Student: The target is a carboxypeptidase from a flowering plant, with this sequence: MLYLETPVGVGFSYSTDTSFYEGVNDKITARDNLVFLQNWFIKFPEYRNRSLFIVGESYAGHYVPQLAELMLQFNKKEMLFNLKGIALGNPVLEFATDFNSRAEFFWSHGLISDLTYKMFTSVCNYSRYVREYYNGAVSPICSSVMSQVSTETSRFVDKYDVTLDVCISSVFSQTKVLNPQQQVTETIDVCVEDETVNYLNRKDVQSALHARLIGVQRWSACSNVLDYELRDLEIPTITVVGKLVKAGIPVLVYSGDQDSVIPLTGSRTLVRKLAKELRLNTTVPYRVWFEGQQVGGWTQVYGNILSFATIRGASHEAPFSQPQRSLVLFKSFLEAQPLPLAF

The starting design is a 91-residue minibinder: GEYTIFVFTKDDTVVVFIVPDDPDDDSVYAVQLELDKDGNAFVEKIVAKDDGKSPPFTFDVDVEFANGRKFDVTVEKDDDGDVSVVSLVPA

Where do they meet?

Tutor: The binder lays four strands against a helical patch of the target. The target's Leu115, Met119, Val123, Pro140, Ile141 and Val145 offer a nonpolar surface, accompanied by the polar Lys118, Ser122, Ser144 and Gln148. The binder covers this mainly with phenylalanines and valines, while the backbone of its Pro20, Asp22 and Asp25 hydrogen-bonds to Lys118. Every residue numbered above 91 is the target's, and every substitution is in the binder. All structures and outcomes here are computed predictions, with nothing measured in a lab.

Student: What does Phe6Tyr do in the first trial?

Tutor: Predicted binding is reduced. Phe6, on the first strand, rests against the target's Leu115 and Met119, whereas tyrosine keeps only Leu115. Nearby contacts shift, and the binder's Asp22 loses its hydrogen bond to Lys118. The added hydroxyl probably suits this nonpolar spot poorly. The starting design remains the parent sequence, the best so far, on which each trial is built and against which it is judged.

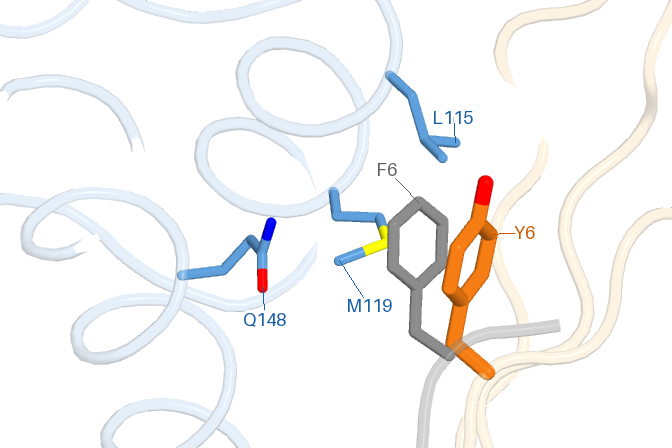
Phe6Tyr beside the target's Leu115, Met119 and Gln148, with the old side chain gray, the new one orange and target residues blue. Each close-up shows one of several predicted models, with close polar atoms joined by dashes; the discussion ignores those that don't recur across predictions.

Student: What about Phe8Gln, further along that strand?

Tutor: Predicted affinity decreases sharply. Phe8 lies against the target's Ser144 and Gln148, and with glutamine the binder cannot be placed reliably. Although those neighbors are polar, they may be better served by a broad ring than by a flexible amide.

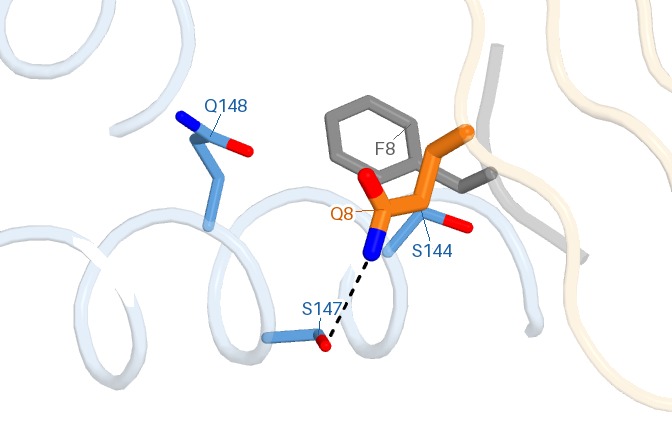
Phe8Gln with the target's Ser144, Ser147 and Gln148.

Student: And the pair Phe6Tyr/Ser27Asp?

Tutor: That is a much poorer predicted binder. Tyr6 again gives up the target's Met119, while loop residue 27 only grazes Lys118 as either serine or aspartate, so the new charge gains no steady partner. The drop exceeds that of Phe6Tyr alone, but the contacts do not show why.

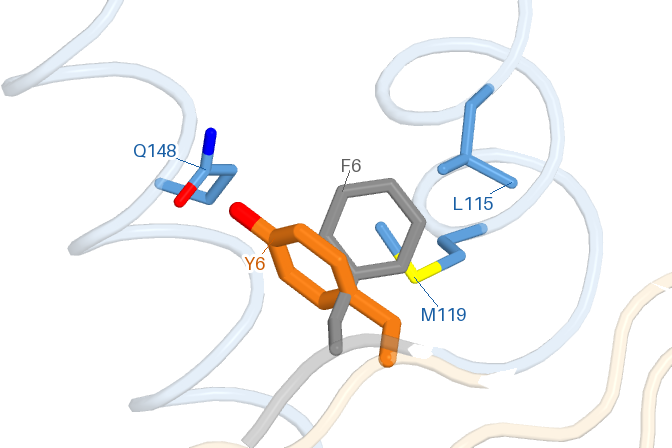
Phe6Tyr with the target's Leu115, Met119 and Gln148.

Student: How does Val28Ile/Lys45Pro fare?

Tutor: It is predicted to be deleterious. Val28, on the third strand, touches the target's Lys118, Met119 and Ser122, but the larger isoleucine retains only Met119. Position 45, on the fourth strand, still meets Ile141, though proline lacks the backbone NH that strands use to pair. Either substitution could be responsible.

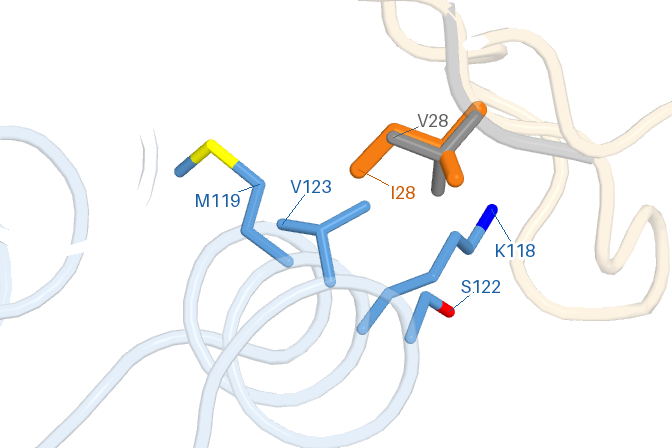
Val28Ile with the target's Lys118, Met119, Ser122 and Val123.

Student: What happens with Phe8Tyr/Lys45Arg?

Tutor: The pair is expected to reduce affinity. Tyr8 stays on the target's Ser144 but loses Gln148, while arginine meets Ile141 just as lysine does. The visible loss is at position 8, although this trial cannot separate the two effects.

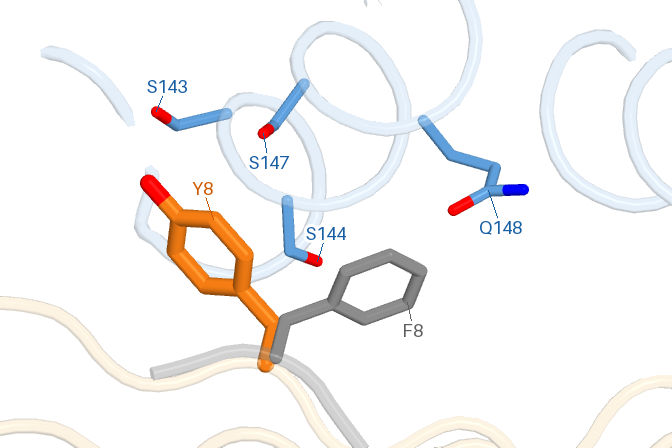
Phe8Tyr with the target's Ser143, Ser144, Ser147 and Gln148.

Student: And Ala30Phe, on the third strand?

Tutor: Predicted binding is greatly reduced. Both side chains touch the target's Ile141, but with the ring present, the binder's Val15, Gln32 and Lys45 all lose it. One bulky residue seems to displace the group that shares this isoleucine.

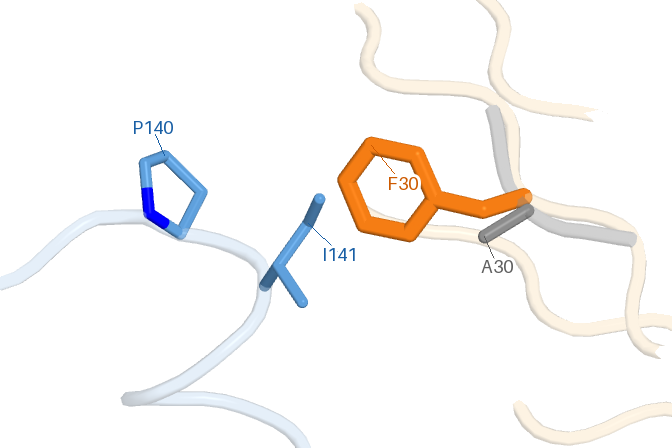
Ala30Phe with the target's Pro140 and Ile141.

Student: What does Val15Leu do on the second strand?

Tutor: Predicted affinity decreases. Val15 meets the target's Pro140, Ile141 and Ser144. Leucine loses Ser144, and the binder's Phe17, Ala30 and Gln32 come away from Ile141. The longer side chain may prop the surfaces apart.

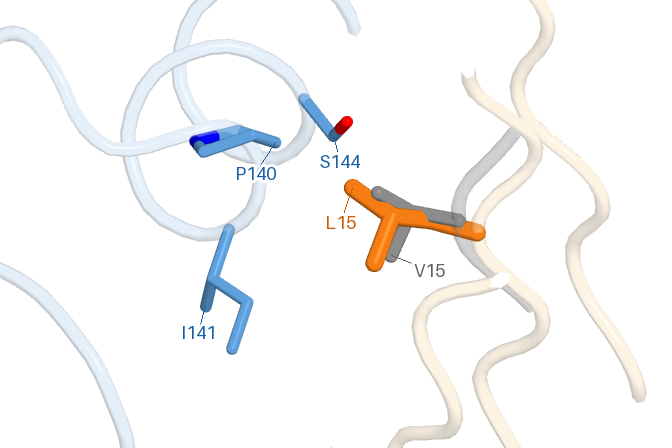
Val15Leu with the target's Pro140, Ile141 and Ser144.

Student: How about Glu44Ala/Lys49Asn, both on the fourth strand?

Tutor: Predicted binding is improved. Lys49 simply leans on the target's Ser122, whereas asparagine hydrogen-bonds to both its backbone and its side chain. A short amide that can donate and accept is a plausible match for serine. Position 44 has no lasting target contact before or after, but removing its charge could still matter, so the credit belongs to the pair. This variant becomes the parent sequence.

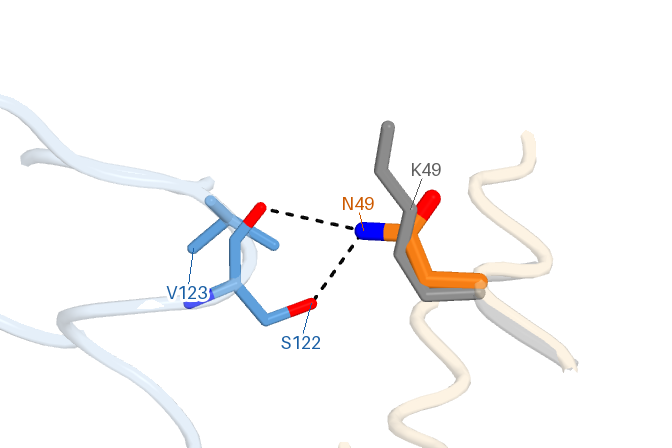
Lys49Asn with the target's Ser122 and Val123.

Student: On that background, what does Phe17Leu do?

Tutor: It is predicted to be about neutral. Phe17, on the second strand, spans the target's Met119, Val123, Ile141 and Val145, while leucine reaches only Met119 and Val145. The ring's extra reach apparently adds little. The parent sequence keeps Phe17.

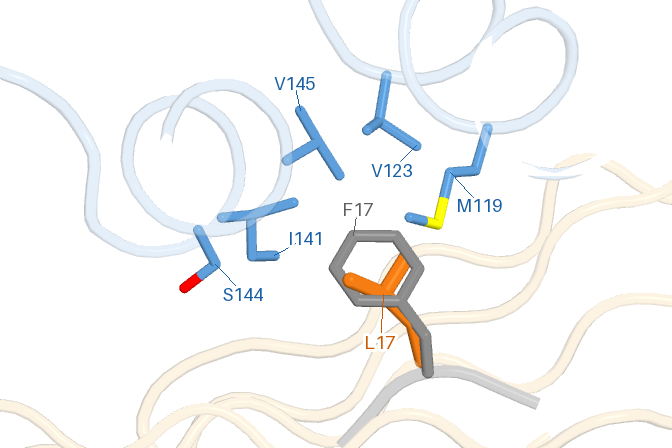
Phe17Leu with the target's Met119, Val123, Ile141 and Val145.

Student: And Ala30Phe in this parent sequence?

Tutor: It is again predicted to be strongly deleterious. Alanine sits against the target's Ile141, and with phenylalanine no dependable arrangement of the complex emerges. Both trials suggest there is little room here.

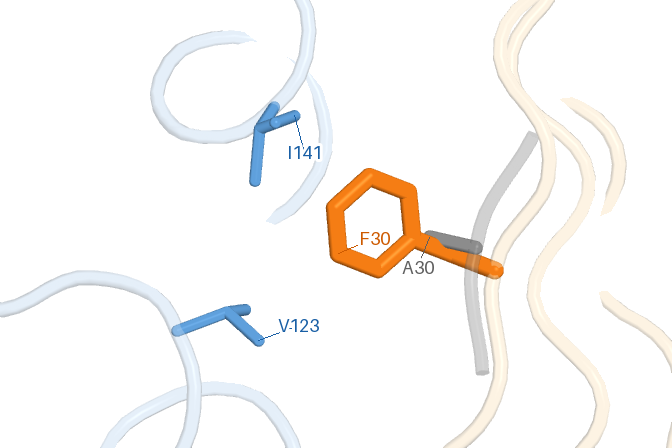
Ala30Phe with the target's Val123 and Ile141.

Student: What comes of Val28Ile/Asn49Tyr?

Tutor: Predicted affinity decreases steeply. Ile28 keeps the target's Met119 and Ser122 but loses Lys118. Tyr49 merely brushes Ser122 and Val123, and the asparagine's hydrogen bonds are gone. Tyrosine is probably too long to replace them, though both substitutions may contribute.

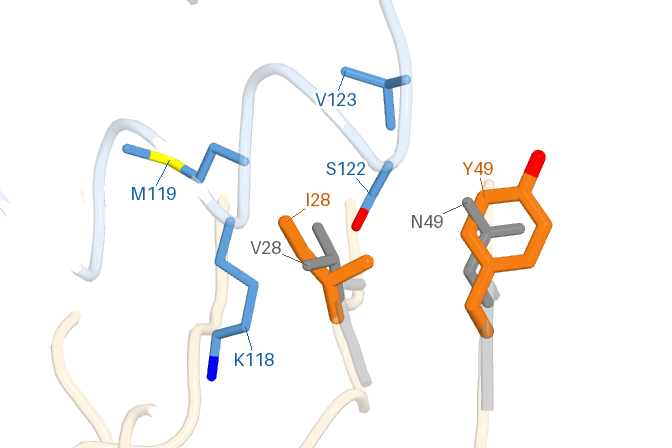
Val28Ile/Asn49Tyr with the target's Lys118, Met119, Ser122 and Val123.

Student: What about Val15His/Val19Leu, both on the second strand?

Tutor: This is a far poorer predicted binder. In the parent sequence, Val15 touches the target's Pro140 and Ile141, and Val19 touches Met119. The variant's placement is too uncertain to read new contacts. Extra bulk at either position, or histidine's polarity against a nonpolar surface, might be the cause.

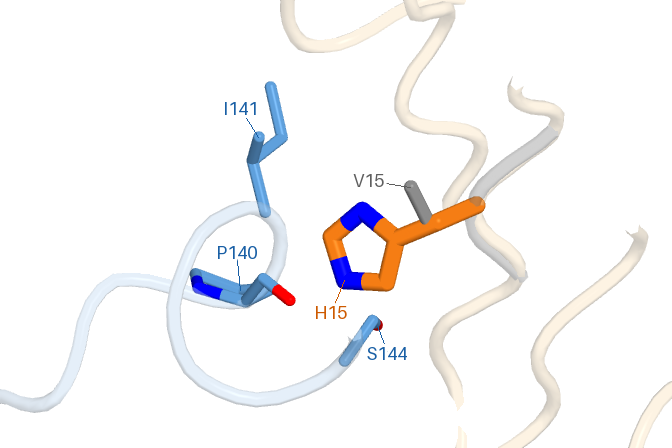
Val15His, laid onto the parent sequence's pose, with the target's Pro140, Ile141 and Ser144.

Student: How does Phe17Leu/Asn49His compare?

Tutor: Predicted binding is reduced. Leu17 again keeps only the target's Met119 and Val145, while His49 skims Ser122 and Val123 without hydrogen bonding. The binder's Lys45 also leaves Ile141 and lies near the target's similarly charged Arg128. Since Phe17Leu alone is about neutral, replacing Asn49 is the likely cause.

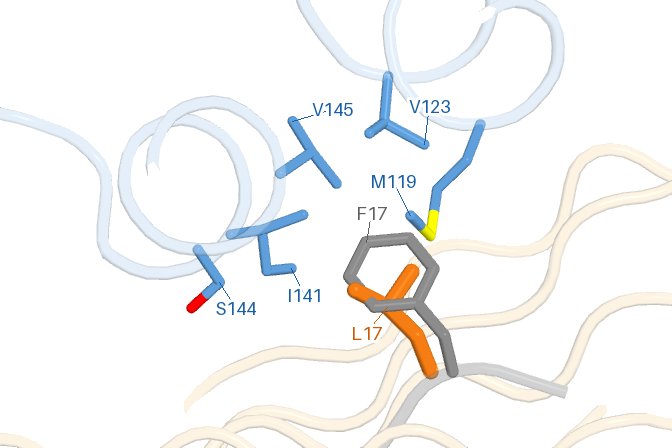
Phe17Leu with the target's Met119, Val123, Ile141 and Val145.

Student: And Val19Lys on its own?

Tutor: It is expected to reduce affinity greatly. Valine lies against the target's Met119, and the lysine variant has no trustworthy modelled position. A long, positive side chain probably fits badly on methionine, especially with the target's Lys118 next door.

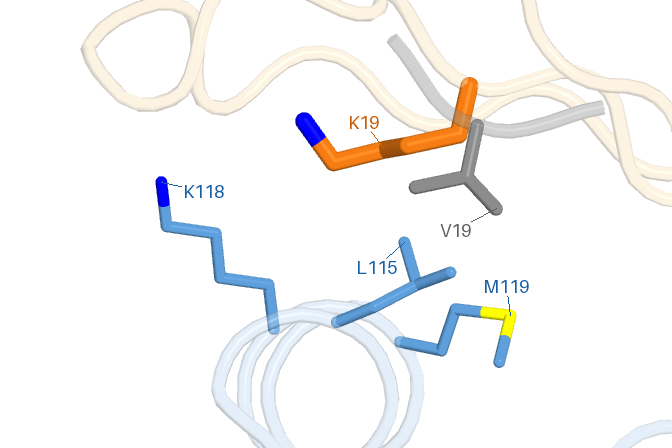
Val19Lys with the target's Leu115, Lys118 and Met119.

Student: What is the effect of Phe8His?

Tutor: Predicted affinity decreases. Histidine preserves the contacts with the target's Ser144 and Gln148 and even adds a hydrogen bond to Gln148. Elsewhere, the binder's Phe6 gains Gln148, and Phe17 trades Val123 for Ser144. These contacts do not readily explain the decline. Perhaps the new bond fails to repay the cost of taking a polar ring out of water.

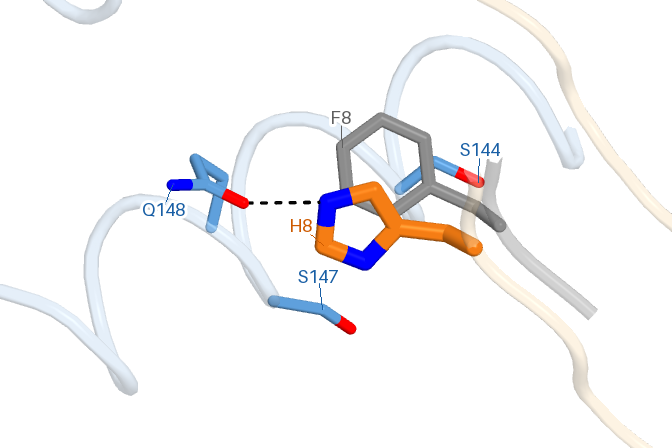
Phe8His with the target's Ser144, Ser147 and Gln148.

Student: What about Phe17Tyr/Val47Ile?

Tutor: Predicted binding is much reduced. Tyr17 keeps the target's Met119 and Val123 and hydrogen-bonds to Ser144 and the backbone of Ile141, but loses the nonpolar contact with Ile141 and Val145. Position 47, on the fourth strand, still touches Ile141, while the binder's Val15, Ala30 and Gln32 lose it. Either enlarged side chain could be disturbing the fit around that isoleucine.

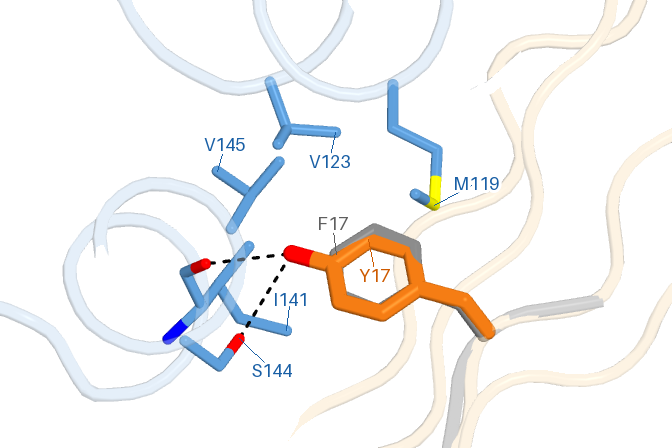
Phe17Tyr with the target's Met119, Val123, Ile141, Ser144 and Val145.

Student: And Phe17Val?

Tutor: Predicted affinity increases, and this becomes the parent sequence. Valine keeps only the target's Met119, giving up Val123, Ile141 and Val145. The binder's Val47 also loses Ile141, and Lys45 sits near the positive Arg128, so the contacts do not account for the gain. Valine favors strands and may let the sheet settle more comfortably, which would fit leucine being neutral and the tyrosine variant poorer, but that is an inference.

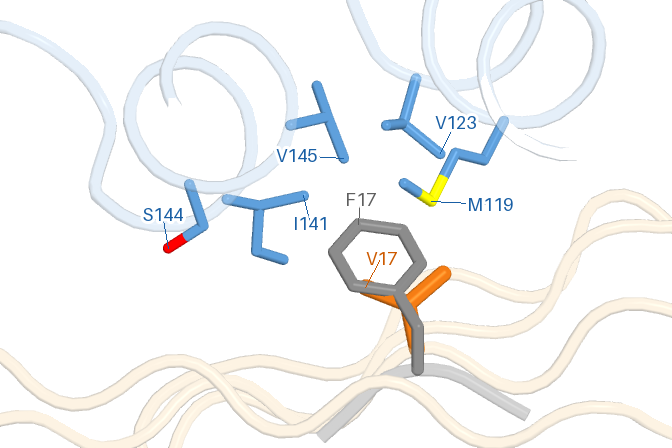
Phe17Val with the target's Met119, Val123, Ile141 and Val145.

Student: Which design is best overall?

Tutor: The one carrying Phe17Val/Glu44Ala/Lys49Asn. It is a far better predicted binder than the starting design, and its interface is modelled with confidence. Its sequence is: GEYTIFVFTKDDTVVVVIVPDDPDDDSVYAVQLELDKDGNAFVAKIVANDDGKSPPFTFDVDVEFANGRKFDVTVEKDDDGDVSVVSLVPA

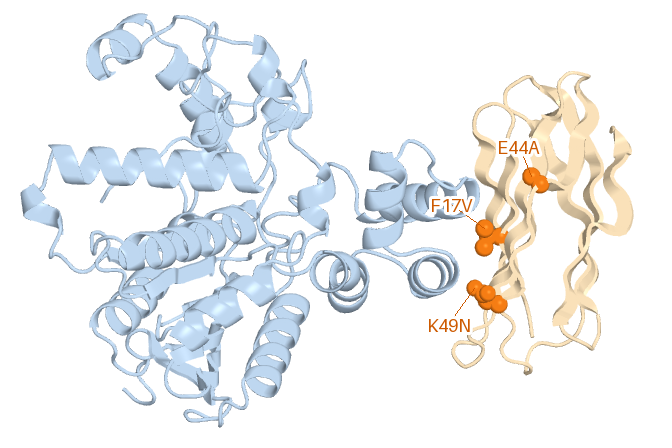
The whole final complex, with the target pale blue, the binder pale orange and the side chains of Phe17Val/Glu44Ala/Lys49Asn as orange spheres.

Student: So what does this target want from a binder?

Tutor: The predictions favor a sheet of compact nonpolar side chains, with Val17, Val19 and Val28 over the target's Met119, and Val15 and Ala30 against Ile141. On the first strand, they prefer phenylalanine to every alternative tried, at position 6 for Leu115 and Met119 and at position 8 for Ser144 and Gln148. The favored polar contacts are Asn49 with Ser122, in a design that also carries Ala44, and the binder's backbone at positions 20, 22 and 25 with Lys118, though no trial changes those backbone-bonding residues.

They disfavor extra bulk around the target's Ile141, lysine at binder position 19, more polar replacements for Phe6 or Phe8, and probably rings in place of Asn49. Added contacts or hydrogen bonds do not by themselves raise predicted affinity. On this surface, the predictions seem to favor side chains that leave room for their neighbors to fit.